Side-chain replacements in a minibinder against RimP

The target is RimP, a ribosome maturation factor from Streptococcus pneumoniae serotype 4. Its site comprises an exposed strand edge, a neighbouring helix and the surrounding loops.

Target sequence: MDAIATIVELVREVVEPVIEAPFELVDIEYGKIGSDMILSIFVDKPEGITLNDTADLTEIISPVLDTIKPDPFPEQYFLEITSPGLERPLKTKDAVAGAVGKYIHVGLYQAIDKQKVFEGTLLAFEEDELTMEYMDKTRKKTVQIPYSLVSKARLAVKL

Starting binder, 87 residues: NGFLKKRRIIFGFMLNPAYFEPNSGEYKAAEEFNKSYKALSDEAVKEGMTKAAIEKARLELIKRMREIVKKFPDNEYFRYYLAFLEQ

Predicted complex (target, then binder):
């Protein structure tokens, strides 16, 4: 297990117990964004998180990070409490079904049309099959993907 | 600097410049916004992260993000982020 994965596991161990309803711990990431080292705690609630929610959670989470001994962080970092927002993981069939009409990113266990990654609009999810519209250069194309082939799925930002 | 703590707080989350091409106008706008966020967040932390301190920082962040949205009106990420700040 690499150093980043070790830090994330230690953080999850102390953070997960203190995140209670209505909040859900969605993910933890530790890494460089630009020149900054950022520990990102992704949380959500049914109505969506607010800035005040993130401030409240920061006051709960920051002290529990100090309980990890020995200190696992090698350098200065920012703690962010954030929403998965536009990149929410789609970890269940129900989540995929709820993303119909939205821009998503899908990774596959094996290639379809020589591609292991598709990013585009989820047009439909019927009979455990995703229909996605994506751009191949300047042309719109569609692909049908069996859910069983999906290794990861998430909402994505259309730029 | 001996005054810097190992952990710095962002009461929320900054923009992720990785969504944009390096050196694009959007990328530079995100980096400038994040510098402002860091300064405003540090100030709010020094003020005790009270509702008043957070609200003051939030209003300033909204003003700055509105300028970015005006400059890049078709950018869904900036519009989403502004909506988050405004709620």
């Amino acid at each position: 297990m690499d150093a980043i994965a070790t830090i994330v596991e230690l953080v999850r161990e102390v953070v997960e117990p203190v995140i209670e309803a209505p909040f859900e711990l969605v993910d933890i990431e530790y890494g460089k964004i630009g020149s900054d080292m950022i520990l990102s705690i992704f949380v959500d609630k049914p109505e969506g998180i607010t800035l005040n929610d993130t401030a409240d959670l920061t006051e709960i989470i920051s002290p529990v990070l100090d309980t990890i001994k020995p200190d696992p962080f090698p350098e200065q970092y920012f703690l962010e409490i954030t929403s998965p927002g536009l990149e929410r993981p789609l970890k269940t069939k129900d989540a995929v079904a709820g993303a119909v009409g939205k821009y998503i990113h899908v990774g596959l266990y094996q290639a379809i049309d020589k591609q292991k990654v598709f990013e585009g609009t989820l047009l439909a999810f019927e009979e455990d099959e995703l229909t996605m519209e994506y751009m191949d250069k300047t042309r719109k194309k569609t692909v049908q993907i069996p859910y069983s082939l999906v290794s990861k799925a998430r909402l994505a930002v259309k730029l | 600097n001996g005054f810097l703590k190992k952990r710095r707080i962002i009461f929320g989350f900054m923009l992720n410049p990785a969504y944009f091409e390096p050196n694009s106008g959007e990328y530079k706008a995100a980096e400038e916004f994040n510098k402002s966020y860091k300064a405003l967040s540090d100030e709010a932390v020094k003020e005790g992260m009270t509702k008043a301190a957070i609200e003051k920082a939030r209003l300033e962040l909204i003003k700055r993000m509105r300028e970015i949205v005006k400059k890049f009106p078709d950018n869904e990420y900036f519009r989403y982020y502004l909506a988050f700040l405004e709620q």

Every structure and binding outcome here is computed rather than measured. Each variant is made from the best design so far, the incumbent. Replaced residues are the binder's, and the partners they touch are RimP's.

The first variant changes arginine 7 to lysine, isoleucine 10 to leucine and phenylalanine 13 to proline. On the binder's strand, Arg7 pairs with RimP's Asp66 and Ile10 touches Phe78 and Glu80; Phe13, in the following loop, meets Glu80 and Thr82. The affinity prediction is an improvement, making this the incumbent. The new residues keep those partners, while backbone hydrogen bonding to RimP's Thr54 moves from binder Gly12 to Phe11. The loop may sit better, but no single replacement can be credited.

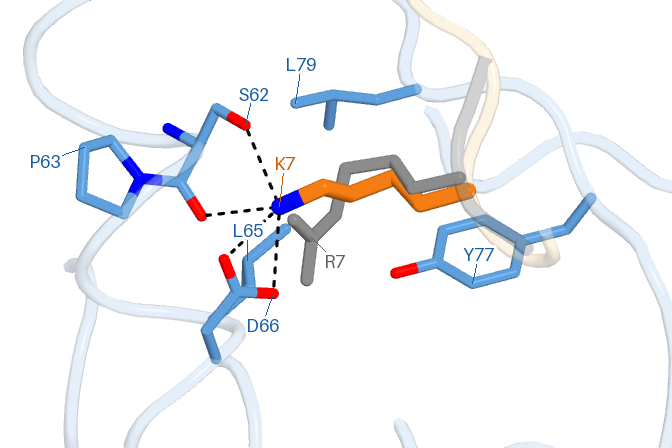
Arginine 7 to lysine near RimP's Ser62 and Asp66, with the old side chain gray, the new orange and target residues blue. In every panel, a dashed line is a polar contact in that particular model; the description keeps to bonds found in a majority of the models.

Next come asparagine 16 to arginine and glutamine 87 to asparagine. Loop residue Asn16 grazes RimP's Ile33 and Glu87, and terminal Gln87 grazes Ile49 and Thr50. Compared with the incumbent, predicted affinity is essentially unchanged, and neither is kept. Arg16 gains a salt bridge to Glu80 and a hydrogen bond to Ser40, while Asn87 has no lasting partner. Added contacts need not add affinity.

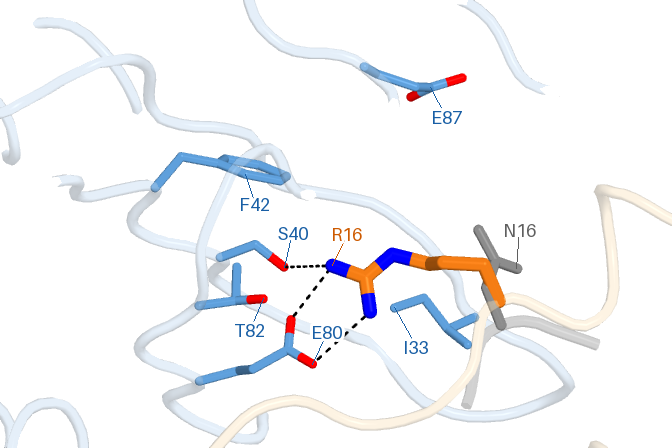
Asparagine 16 to arginine, with RimP's Ile33, Ser40 and Glu80.

Three loop replacements follow: phenylalanine 11 to leucine, asparagine 16 to arginine and methionine 49 to phenylalanine. Phe11 lies against RimP's Leu51 and Ala55, Asn16 brushes Ile33, and Met49 covers Ala55, Thr58 and Glu59. This variant is expected to bind more tightly and becomes the incumbent. Leu11 retains only a backbone hydrogen bond to Thr54, Arg16 pairs with Glu80, and Phe49 covers the same helical patch as methionine, perhaps more snugly with its rigid ring. Since Arg16 brought no gain alongside Asn87, positions 11 and 49 are plausible contributors.

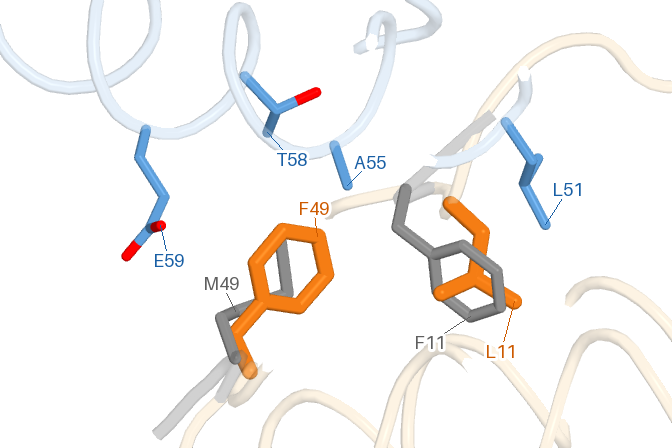
Phenylalanine 11 to leucine and methionine 49 to phenylalanine, with RimP's Leu51, Ala55, Thr58 and Glu59.

Glycine 2 to leucine and alanine 18 to glutamate alter loop residues without stable partners. The prediction is no real departure from the incumbent, which stays. Leu2 remains free and Glu18 only skims RimP's Lys32 to Gly34, probably too little to matter. Binder Arg16 switches its salt bridge from Glu80 to Glu29.

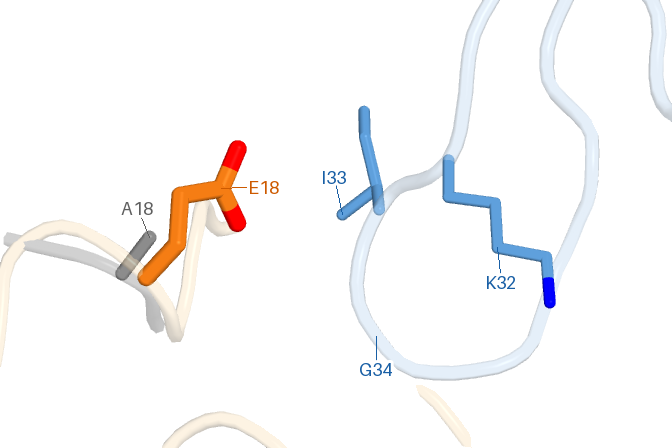
Alanine 18 to glutamate, with RimP's Lys32, Ile33 and Gly34.

Another variant combines lysine 38 to isoleucine, tyrosine 80 to aspartate and glutamine 87 to asparagine. Lys38, on the first helix, pairs with RimP's Asp36 and touches Phe78; Tyr80, on the third, meets Gly85 and Leu86; Gln87 grazes Ile49 and Thr50. Against the incumbent, computed affinity is about level, so nothing carries forward. Ile38 keeps Phe78 without the salt bridge, Asp80 disengages and Asn87 brushes Thr50. The lost contacts appear dispensable.

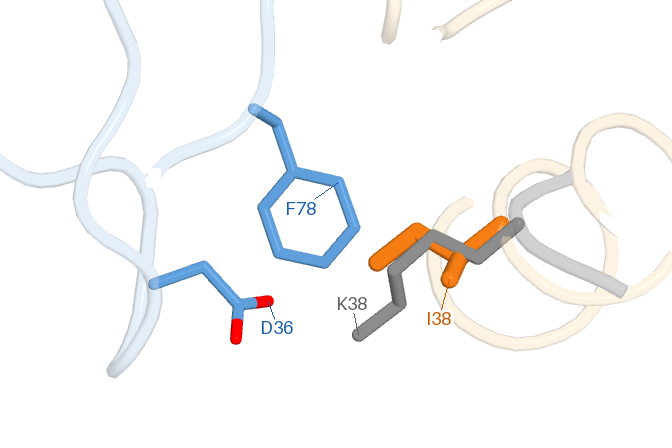
Lysine 38 to isoleucine, with RimP's Asp36 and Phe78.

Glycine 2 to leucine is then paired with lysine 38 to isoleucine, changing an unengaged residue and the partner of RimP's Asp36 and Phe78. This binder may well bind just as before, by prediction, and is set aside. Leu2 finds no partner and Ile38 again holds Phe78, suggesting that a hydrocarbon contact suffices here.

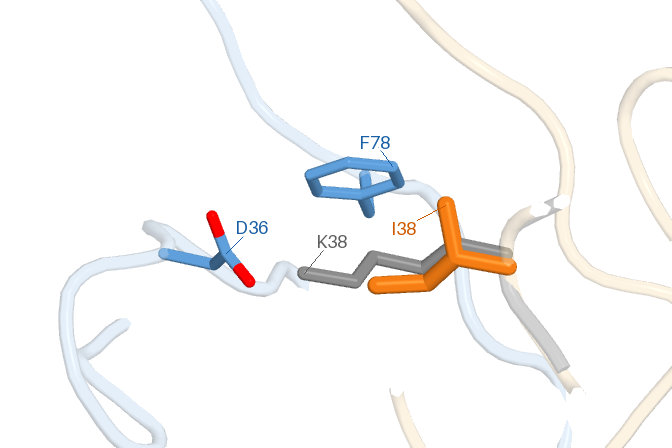
Lysine 38 to isoleucine beside the target's Asp36 and Phe78.

Tyrosine 37 to leucine and tyrosine 80 to aspartate replace two helical aromatics, the first grazing RimP's Leu51, the second resting on Gly85 and Leu86. The predicted result is a slight improvement, and both enter the incumbent. Neither new side chain holds the target, although nearby binder Phe84 gains Thr54 and, elsewhere, Met14 gains Ile33. The contacts do not clearly explain the gain, and Asp80 has already appeared in a neutral combination.

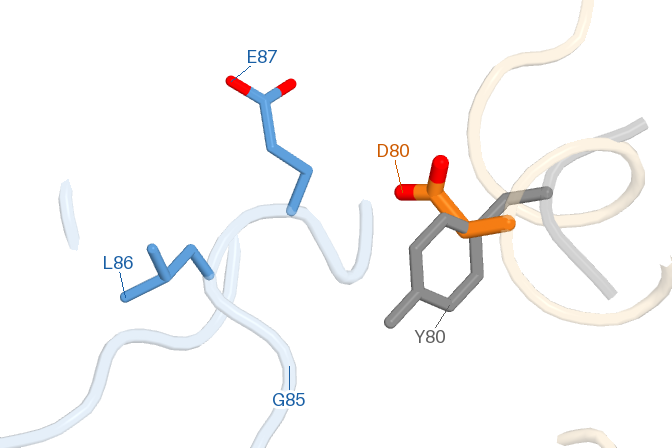
Tyrosine 80 to aspartate, with RimP's Gly85, Leu86 and Glu87.

Next are arginine 8 to proline and isoleucine 54 to valine. Arg8 pairs its backbone with RimP's Tyr77 and Leu79, while Ile54, on the second helix, touches Ala55. Relative to the incumbent, the variant loses predicted affinity and is dropped. Val54 keeps Ala55, but Pro8 loses the bond to Tyr77, the binder shifts, and its Lys6 parts from Asp71. Proline has no amide hydrogen to donate, so disrupted strand pairing is a likely cause, though valine may contribute.

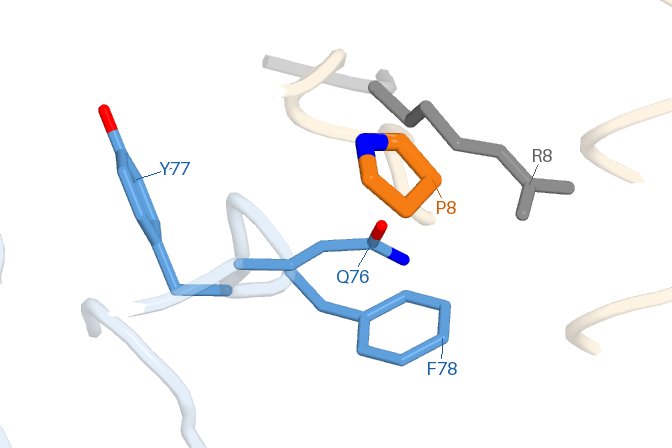
Arginine 8 to proline, with RimP's Gln76, Tyr77 and Phe78.

Leucine 4 to serine, phenylalanine 84 to serine and glutamine 87 to methionine come together. Leu4 is free, Phe84 on the third helix covers RimP's Ile49 to Leu51 and Thr54, and Gln87 touches Thr50. The binder is expected to hold about as well as before, and the incumbent stands. Neither serine engages, while Met87 meets Gly48 and Thr50. Either the ring contributes little or the new contacts compensate.

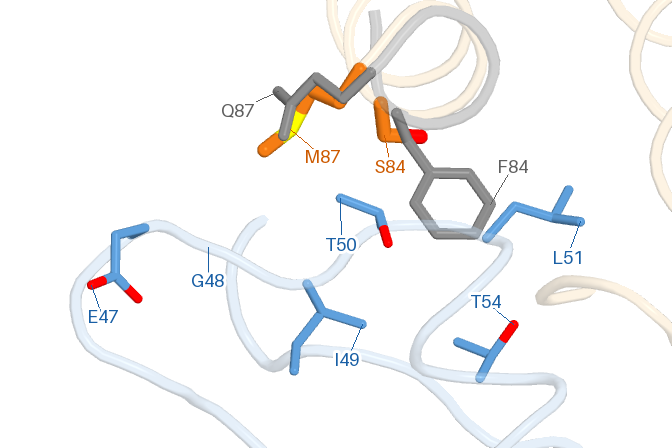
Glutamine 87 to methionine and phenylalanine 84 to serine, with RimP's Gly48 to Leu51 and Thr54.

The next variant makes leucine 10 to asparagine, tyrosine 77 to leucine and aspartate 80 to glutamine replacements. Leu10 rests on RimP's Phe78; on the binder's third helix, Tyr77 grazes Glu87 and Asp80 is free. The computed verdict is a decline, and the variant is discarded. Asn10 keeps Phe78 and the backbone bond to Leu79, Leu77 reaches Pro89, and Gln80 skims Leu86 and Glu87. A polar amide probably suits the aromatic neighbour poorly, though its effect is not isolated.

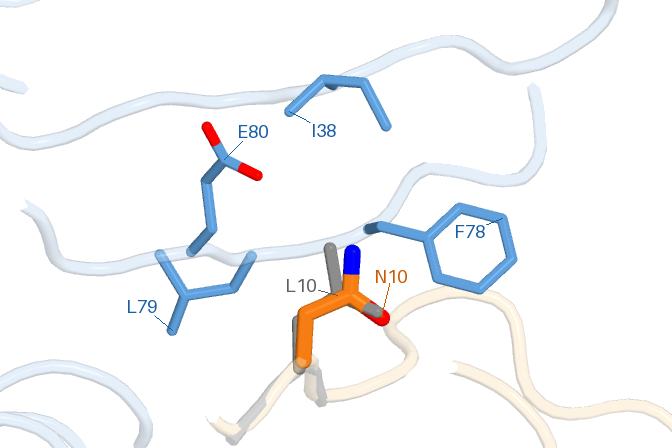
Leucine 10 to asparagine, with RimP's Phe78, Leu79 and Glu80.

Lysine 7 to aspartate comes with isoleucine 9 to histidine and tyrosine 19 to phenylalanine. Lys7 bonds to RimP's Ser62 and Asp66, Ile9 sits against Thr58 and Leu79, and loop residue Tyr19 touches Pro89. Compared with the incumbent, modelled affinity falls, so none is retained. Asp7 puts negative charge beside Asp66, His9 trades Leu79 for a hydrogen bond to Ser62, and Phe19 moves to Arg88 and Leu155 to Val157. Charge repulsion and lost hydrophobic packing are both plausible costs.

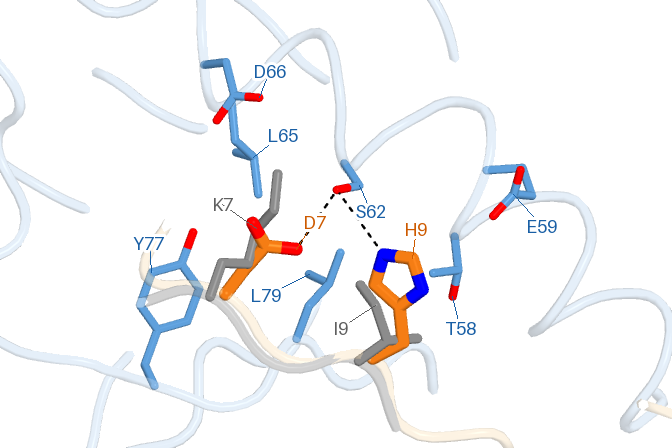
Lysine 7 to aspartate and isoleucine 9 to histidine, with RimP's Thr58, Ser62, Asp66 and Leu79.

Lysine 5 to proline, tyrosine 19 to methionine and glutamine 87 to asparagine alter loop residues touching RimP's Gln76, Pro89 and Thr50, respectively. Binding is expected to stay much the same, leaving the incumbent in place. The binder shifts, with Met19 reaching Tyr103, Ala156 and Val157, and Asn87 just brushing Thr50. Pro5 preserves the backbone bond to Gln76, which may explain why proline is tolerated here.

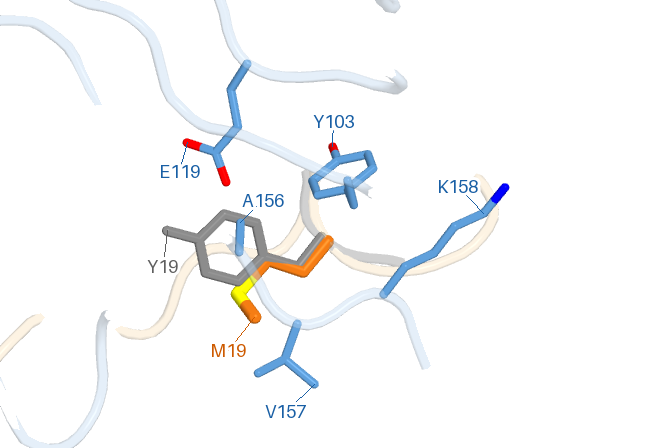
Tyrosine 19 to methionine near RimP's Tyr103, Ala156 and Val157, with the old binder superposed on the new pose.

Leucine 10 to isoleucine and proline 17 to leucine change a strand residue on RimP's Phe78 and a loop residue grazing Ile33. The affinity prediction is a tie, so neither is adopted. Ile10 touches Phe78 and Glu80 and keeps its backbone pairing, while Leu17 settles on Ile33. Position 10 seems to accept either aliphatic isomer.

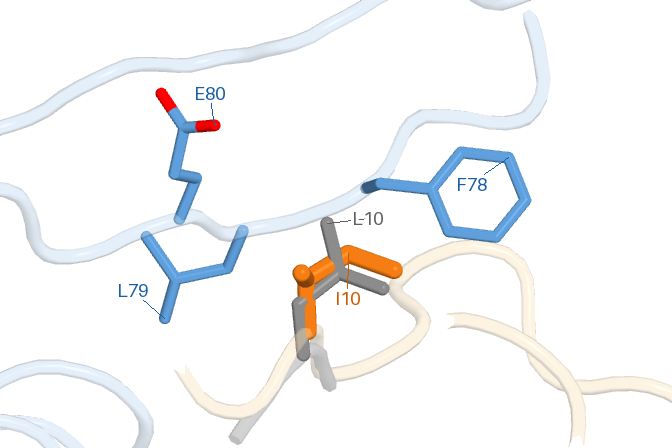
Leucine 10 to isoleucine, with RimP's Phe78, Leu79 and Glu80.

Then come glutamate 21 to proline, isoleucine 54 to valine and phenylalanine 84 to leucine. Glu21 is an unengaged loop residue, Ile54 meets RimP's Ala55, and Phe84 spans Ile49 to Leu51 and Thr54. Against the incumbent, this binder shows a predicted loss and is dropped. Pro21 stays free, Val54 scarcely reaches Ala55, and Leu84 retains only Thr50. Thinner packing may be responsible, but serine was tolerated at 84 in another combination, so ring loss alone is a weak explanation. Val54 now features in two declines, neither isolating it.

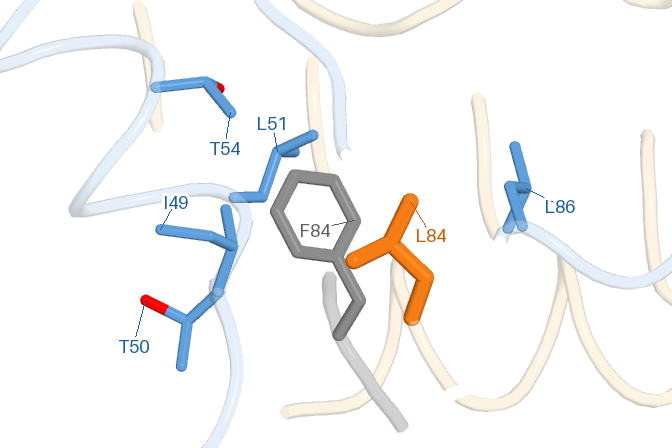
Phenylalanine 84 to leucine, with RimP's Ile49, Thr50, Leu51 and Thr54.

Lysine 5 to asparagine, lysine 7 to asparagine and lysine 38 to methionine remove three charges. Lys5 bonds through its backbone to RimP's Gln76, while Lys7 and Lys38 pair with Asp66 and Asp36. The variant is expected to bind less tightly and is not kept. Asn5 retains Gln76, Asn7 keeps Ser62 and Tyr77, and Met38 keeps Phe78, but both salt bridges disappear. Because losing the charge at 38 was tolerated twice, position 7 is the likelier cause.

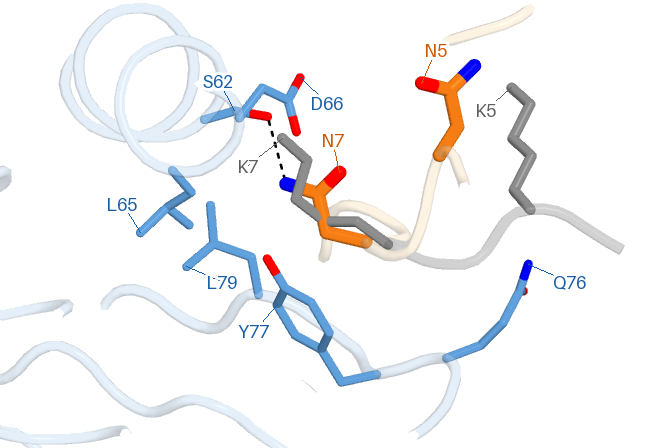
Lysine 7 to asparagine and lysine 5 to asparagine, with RimP's Ser62, Asp66, Gln76 and Tyr77.

The best design overall is the seventh variant, carrying Lys7, Leu10, Leu11, Pro13, Arg16, Leu37, Phe49 and Asp80. It ranks far above the start in predicted binding, and its interface is modelled with confidence.

Final sequence: NGFLKKKRILLGPMLRPAYFEPNSGEYKAAEEFNKSLKALSDEAVKEGFTKAAIEKARLELIKRMREIVKKFPDNEYFRDYLAFLEQ

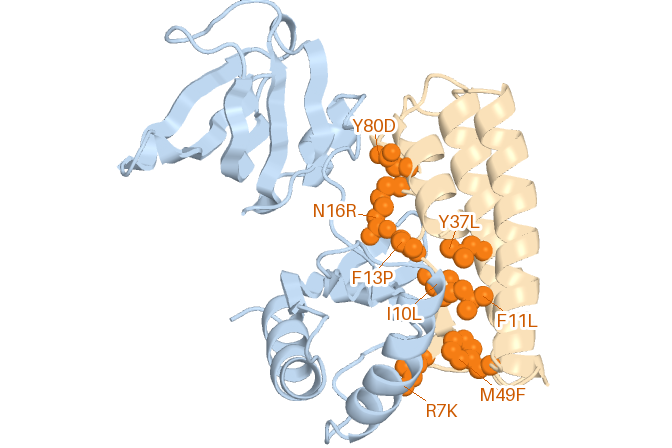
The final complex, with RimP pale blue, the binder pale orange and side chains that differ from the start as orange spheres.

The predictions favor a binder whose residues 6 to 10 pair backbone to backbone with RimP's Tyr77 to Leu79. They prefer a positive side chain at binder position 7 facing Asp66, an available backbone amide at 8, and aliphatic residues at 9 and 10 against Leu79 and Phe78. Around that core, the favored design lays Phe49 and Ile54 on the target helix, places Pro13, Met14 and Arg16 around RimP's Glu80, and covers RimP's Ile49 to Leu51 with Phe84. Binder positions 2, 18, 38 and 87 look more permissive. The replacements to avoid, all inferred from combinations, are proline at 8, acidic or neutral residues at 7, polar residues at 9 or 10, and possibly a smaller side chain at 54.